Side-chain swaps in a minibinder against a Pyrococcus methyltransferase

The target is methylated-DNA--protein-cysteine methyltransferase from Pyrococcus furiosus.

Target sequence: MILEVRKFQVKNKAVYIGTLSEDKIFGIIFSIDEPEVIRHRIPTLINFLEKRLNKKLEIKEGNSGFSDVVFKTLIGKISNEEAAEFIEVSYLTKFERKLYIYLVENVKRGEVITYGELAKILNTSSRAVGAAVKRNPYPIIVPCHRVIGRKNPYLYTPKPEYKKFLLEVEGWTS

Starting binder sequence: GRFTWRQFERRHRLAVVLLEDVEPAESSSPEQQAARARMARRVLEALNDGDQAELDVHDELTRAVGLNERQRNLLRAILRIAYKEYVAQ

Every structure and effect described here rests on a computed prediction of the interface, not on a measurement.

With the starting binder as the parent sequence, the first mutant combines L14K, E20I, E69L and R80N, and is predicted to be strongly deleterious. In the parent, binder L14 lies against target I78 and E82, while binder E69 hydrogen-bonds to target N63. Binder E20 and R80 form salt bridges with target K77 and D23. The mutant cannot be placed reliably on the target, perhaps because so many anchors change at once.

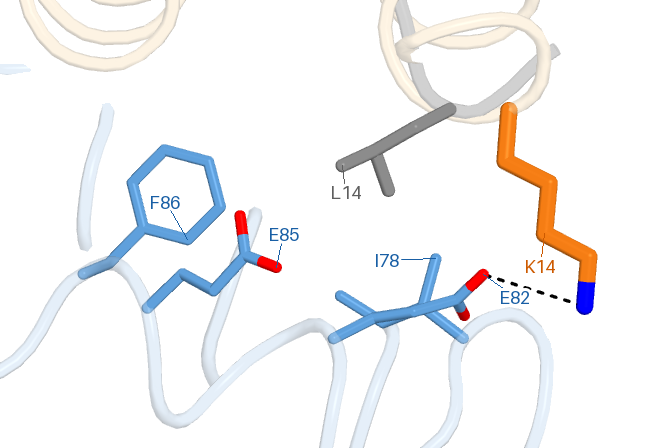
L14K beside target I78, E82, E85 and F86, with the old side chain in gray, the new one in orange and the target's residues in blue. Here and below, any dashes link polar atoms that lie close in one sampled model; the text follows the consensus of the predictions, so the two can differ.

Swapping in V17T and I81V is expected to help. Binder T17 keeps the backbone hydrogen bond to target K72 and still touches target K77 and I78. Binder V81, one carbon smaller than isoleucine, stays against target E85 and F86, while binder L74 loses contact with target V69. These contacts do not explain the gain. The mutant becomes the parent sequence.

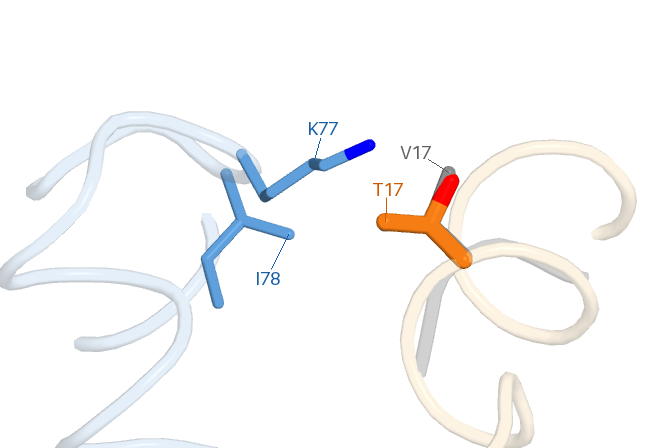
V17T with target K77 and I78.

The combination R11M, L47V, V57K and E85K is predicted to be beneficial. Binder position 85 happens to face target E85, and lysine turns a pairing of like charges into a salt bridge. Binder M11 gives up arginine's bridge to that same glutamate, and binder positions 47 and 57 make no lasting contact. The charge reversal is a plausible cause, though it is not tested alone. All four swaps are carried forward.

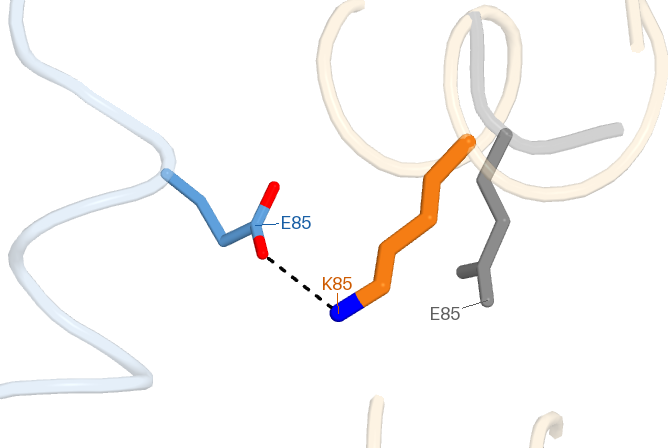
The binder's E85K with the target's E85.

W5E with I78V is predicted to be neutral, so the parent sequence stays. Binder position 5 has no stable contact, and either branched side chain at binder position 78 reaches target F86, suggesting that the extra carbon is dispensable. Binder N73 stops resting on target S64 at no evident cost.

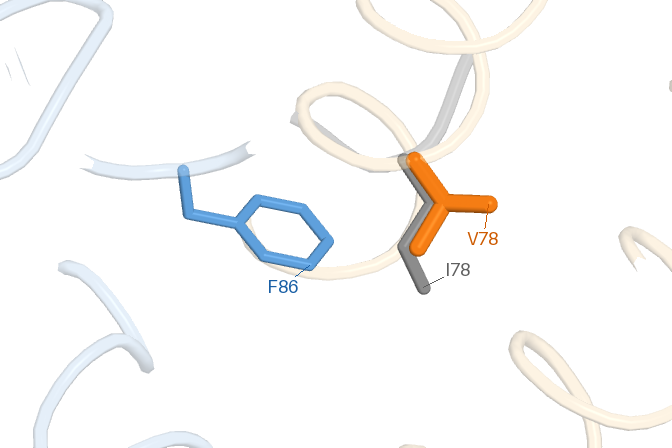
The binder's I78V with target F86.

Together, V22D, R70S, N73S and V81I are expected to hurt. In the binder's loop, V22 sits against target F8 and F71. Aspartate gains a salt bridge to target R6, but leaves target F71 and lies near the like charge of target D68. Binder R70 spans target E4, R6, N63 and G65, whereas serine offers only a hydrogen bond to the G65 backbone. The other two swaps keep their contacts, so lost packing at positions 22 and 70 may outweigh the new polar bonds.

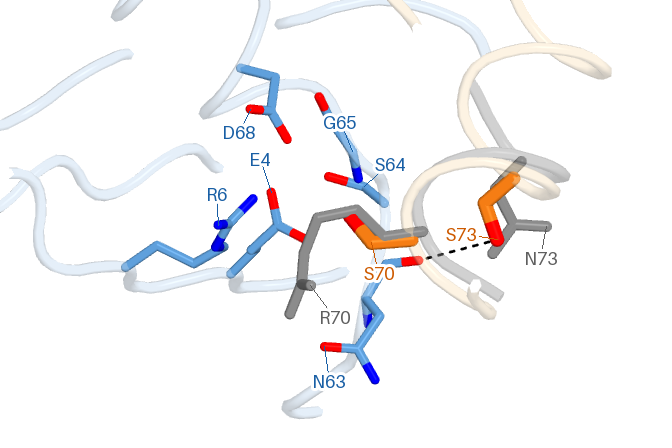
R70S and N73S with target E4, R6, N63, S64, G65 and D68.

A strongly deleterious effect is predicted for M11V, V22D, R36M and R70Y. Binder D22 again approaches target D68, this time losing both aromatic contacts. Binder Y70 keeps arginine's partners and hydrogen-bonds to target N63, while binder positions 11 and 36 have no regular partner. Putting a charge in place of a hydrophobic contact is a likely cost, although the tyrosine may contribute.

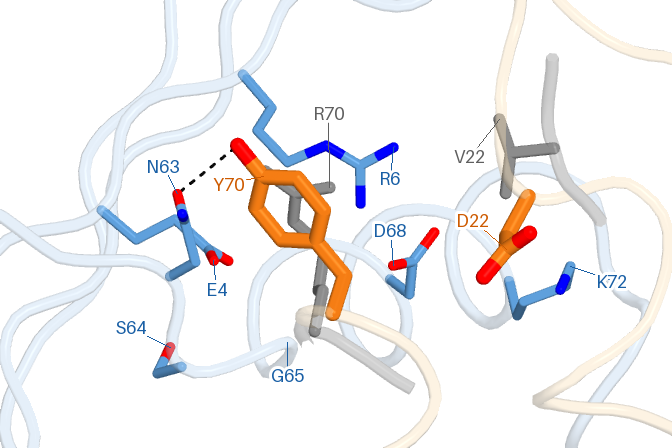
R70Y and V22D with target residues including R6, N63 and D68.

A64E and K84E are expected to make little difference, and are not kept. Binder E84 replaces a like-charge approach to target K24 with a salt bridge, and binder position 64 does not engage the target. A bridge can bring little net benefit, possibly because water already satisfies both charges.

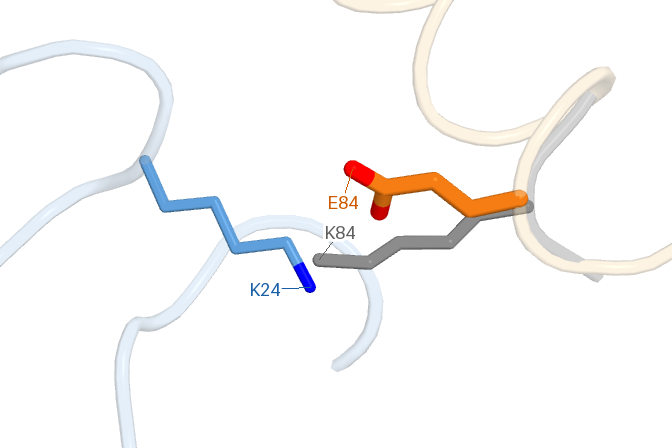
K84E with target K24.

The mutant carrying T17Y, E23N, E69Q and N73Q is predicted to be deleterious. Binder Y17 loses contact with target I78, and binder N23 lacks the salt bridge to target R6. The glutamines at binder positions 69 and 73 only graze target N63, to which both original residues hydrogen-bond. Even conservative swaps can break such bonds, which depend on reach and direction.

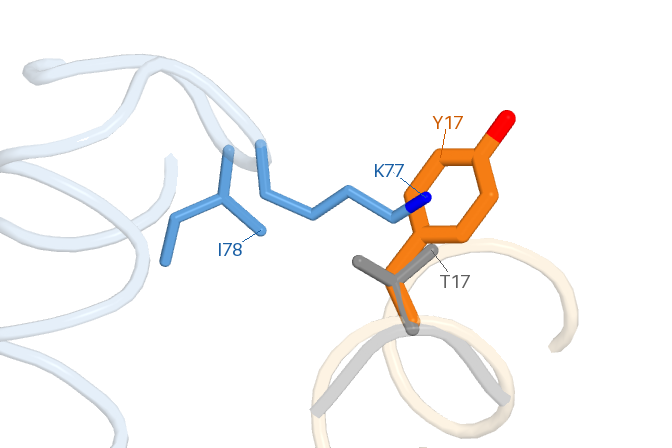
T17Y with target K77 and I78.

L14K, V22I, A77F and R80K are expected to hurt badly. No trustworthy arrangement emerges, leaving only the parent's contacts as clues. Binder L14 lies on target I78, E82 and F86, a largely hydrophobic patch that may disfavor lysine. Binder A77 fits against target F66 and F86, where another ring may find no room.

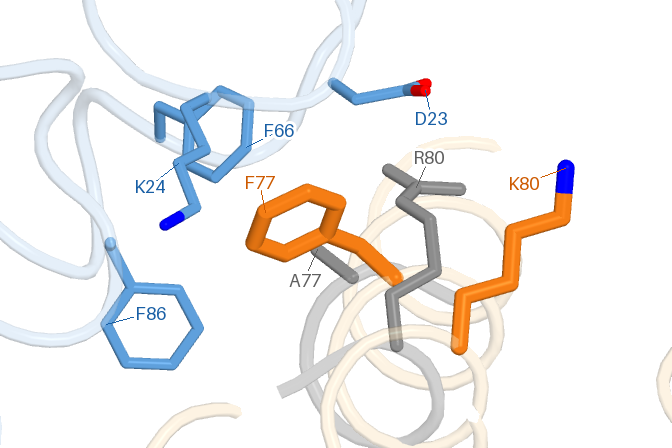
A77F and R80K with target D23, K24, F66 and F86.

For T17Y, L18F, R70T and L74S, the prediction is strongly deleterious, and the binder's placement is uncertain. In the parent, binder L18 nestles among target V69, K72, I78 and F86, and binder R70 and L74 both cover target G65. Enlarging the first while shrinking the other two could spoil the fit of both contacting helices.

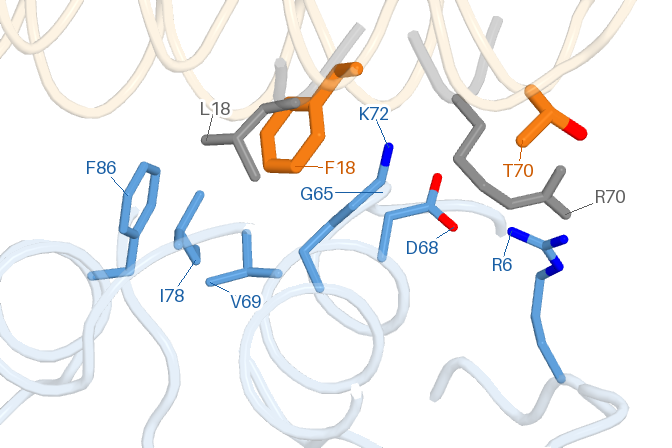
L18F and R70T with target residues including R6, G65, V69, I78 and F86.

Combining L18R, R70Q, A77L and R80K is expected to hurt greatly. The new contacts cannot be read from so uncertain a complex. Arginine would bring charge into the hydrophobic site of binder L18, and leucine might crowd target F66 and F86. Lysine may also fail to reproduce the way binder R80 holds both the side chain and backbone of target D23.

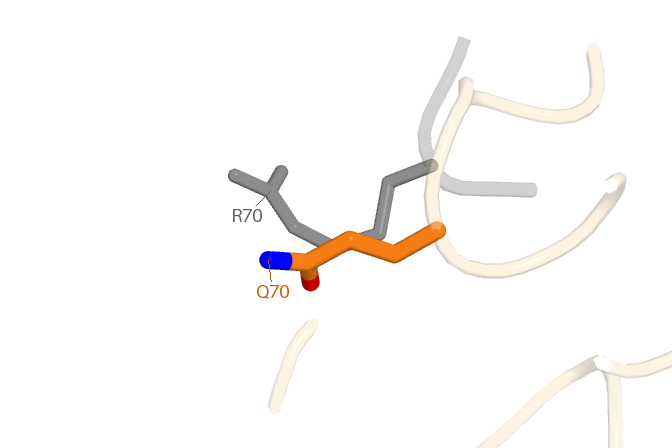
R70Q, with the parent binder laid onto the mutant's pose.

The predicted effect of V22T, E23D, S27A and I78V is neutral, leaving the parent unchanged. Binder T22, shaped much like valine, retains target F8 and F71 and adds a hydrogen bond to target R6. The shorter binder D23 loses its salt bridge to that arginine, so the two changes may offset each other. Binder A27 has no stable partner, and binder V78 still meets target F86.

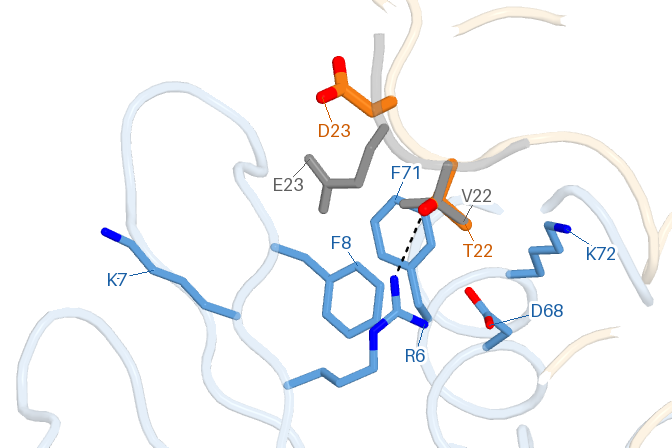
V22T and E23D with target residues including R6, F8 and F71.

T17N, R70Y, N73T and K84Q are predicted to be highly deleterious. Binder N17 only skims target K72, K77 and I78, losing threonine's packing and backbone hydrogen bond. Binder T73 drops the bond to the backbone of target N63, although binder Y70 makes its own bond to that residue. Binder Q84 removes a like charge near target K24, apparently too little to repay the losses.

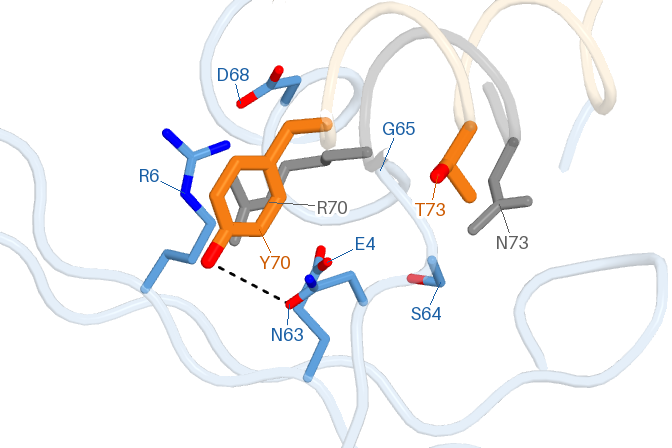
R70Y and N73T with target E4, R6, N63, S64, G65 and D68.

A mutant with V22W, R80N, V81K and K84F is expected to hurt severely. Binder W22 leaves target F8 and spreads over target F71, K72, I75 and K77. Binder N80 lets go of target D23, and binder F84 finds no partner. Binder K81 gains a salt bridge to target E85, but brings its charge near target F86. The added contacts seem a poor trade for those surrendered.

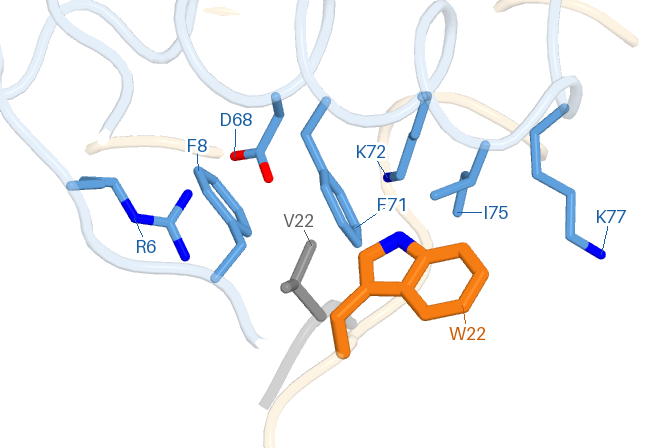
V22W with target residues including F8, F71, K72, I75 and K77.

F8L, V22T, M39V and K84E should neither help nor hurt, according to the prediction, and are set aside. Binder T22 bonds to target R6 and keeps target F71, though not target F8. Binder E84 bridges to target K24, and binder positions 8 and 39 make no sustained contact. Threonine again looks tolerable in the loop.

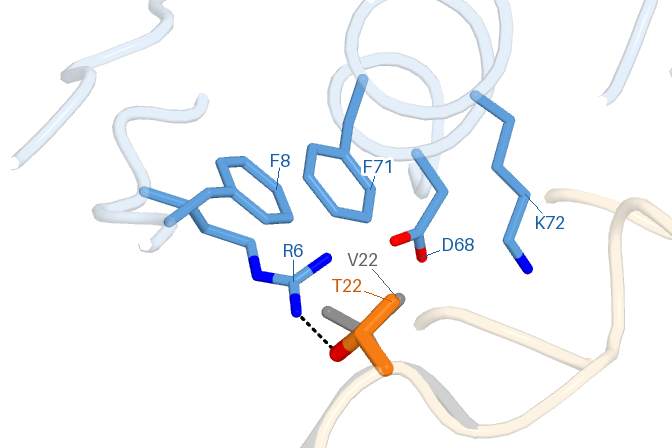
V22T with target R6, F8, D68, F71 and K72.

The set F3M, S27A, I78V and K84E is predicted to be slightly beneficial. Binder E84 pairs with target K24, binder V78 stays on target F86, and binder N73 loses its packing against target S64. Binder M3 and A27 have no lasting contacts. Since all but F3M also appear in neutral mutants, the small gain has no clear source. This mutant becomes the parent sequence.

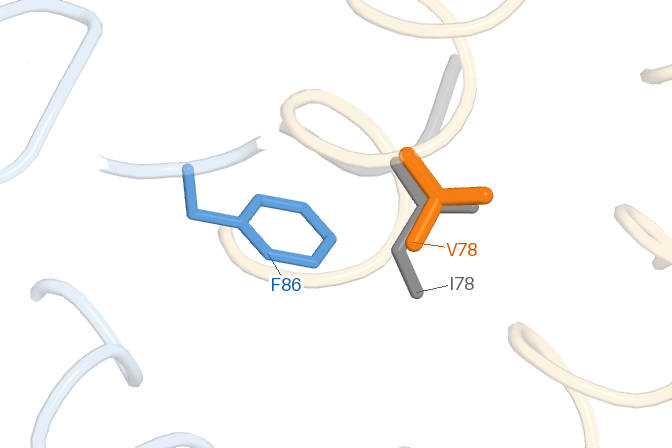
The binder's I78V beside target F86.

Introducing A64E, R70S, N73S and V81I is expected to hurt. Binder S70 merely brushes the surface that arginine covers, and the hydrogen bond from binder position 73 shifts from the backbone of target N63 to that of S64. Binder E69 also loses target N63. The other two swaps leave their own contacts unchanged, which points to a looser hold on this target loop.

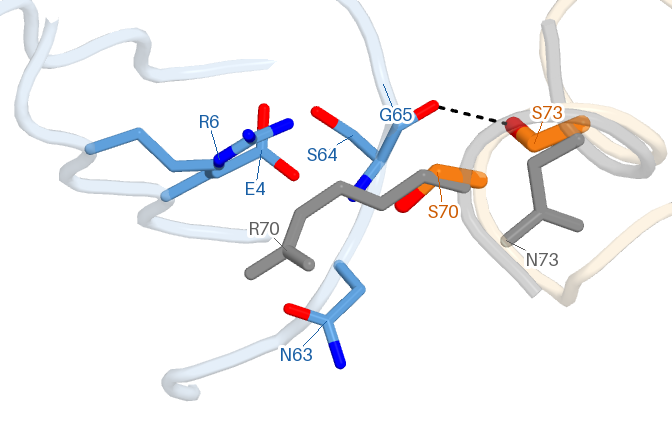
R70S and N73S with target E4, R6, N63, S64 and G65.

L18Y paired with L74T is predicted to be strongly deleterious. Both positions keep their partners, but binder T17 loses its packing against target K77, binder K85 its packing against target E85, and binder E84 its bridge to target K24. A bulkier residue on one helix and a smaller one on the other, both more polar than leucine, may shift how the binder sits.

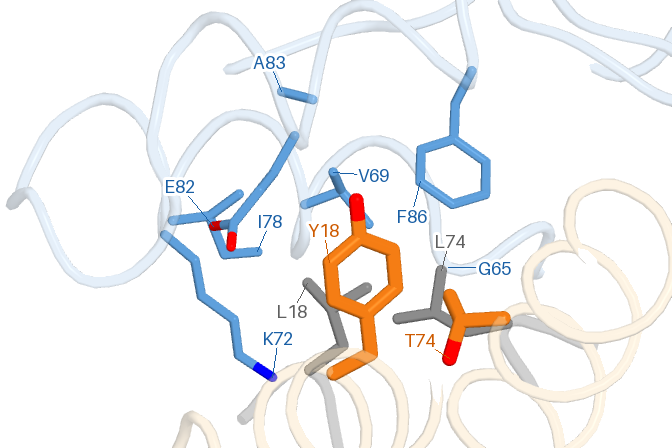
L18Y and L74T with target residues including G65, V69, I78 and F86.

V22R, L74T, V78L and V81Y are expected to hurt a great deal. Binder R22 bridges to target D68 but approaches the like charge of target R6, and binder T74 trades packing on target G65 for a hydrogen bond to its backbone. Binder L78 still reaches target F86, which binder Y81 and L14 both lose. Binder L18 also leaves target V69, and binder T17 loses its bond to target K72. The larger side chains may be disturbing the hydrophobic center.

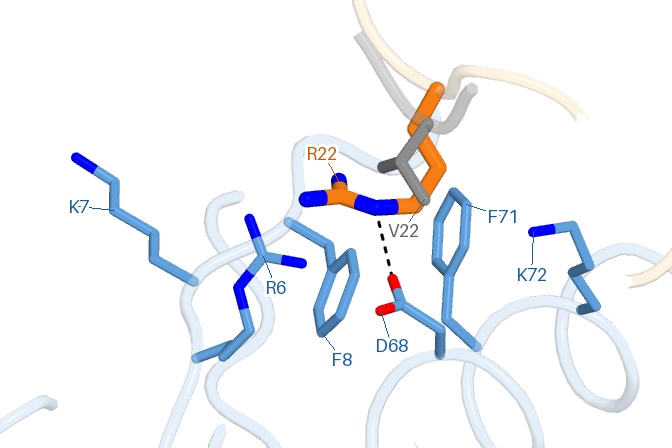
V22R with target residues including R6, F8, D68 and F71.

The best design overall carries F3M, R11M, V17T, S27A, L47V, V57K, I78V, I81V, K84E and E85K. Its interface is modelled with confidence, and it is predicted to bind far better than the start.

Final sequence: GRMTWRQFERMHRLAVTLLEDVEPAEASSPEQQAARARMARRVLEAVNDGDQAELDKHDELTRAVGLNERQRNLLRAVLRVAYEKYVAQ

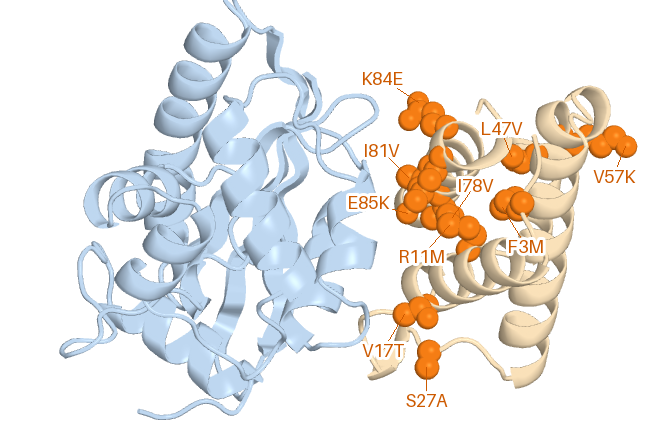
The final complex, with the target in pale blue, the binder in pale orange and side chains that differ from the start as orange spheres.

The predictions favor modestly sized hydrophobic side chains around target F86: leucine at binder positions 14 and 18, alanine at 77, valine or isoleucine at 78, and valine at 81. They also favor binder L74 over target G65, and valine or threonine at binder position 22 against target F8 and F71.

Around that center, they favor a polar rim. Binder T17 and E20 make backbone hydrogen bonds to target K72, and binder E69, R70 and N73 hold the target loop from N63 to G65. Opposite charges pair binder E20 with target K77, binder R80 with target D23, and binder K85 with target E85. The bridge from binder E84 to target K24 appears optional.

Because the swaps come in groups, each preference is an inference. With that caution, the predictions argue against charge at binder positions 14, 18 and 22, against bulky replacements at 18, 22, 77 and 81, and against small polar residues at 74. They also disfavor replacing binder R70, N73 or R80, even though R70 sits beside the like charge of target R6.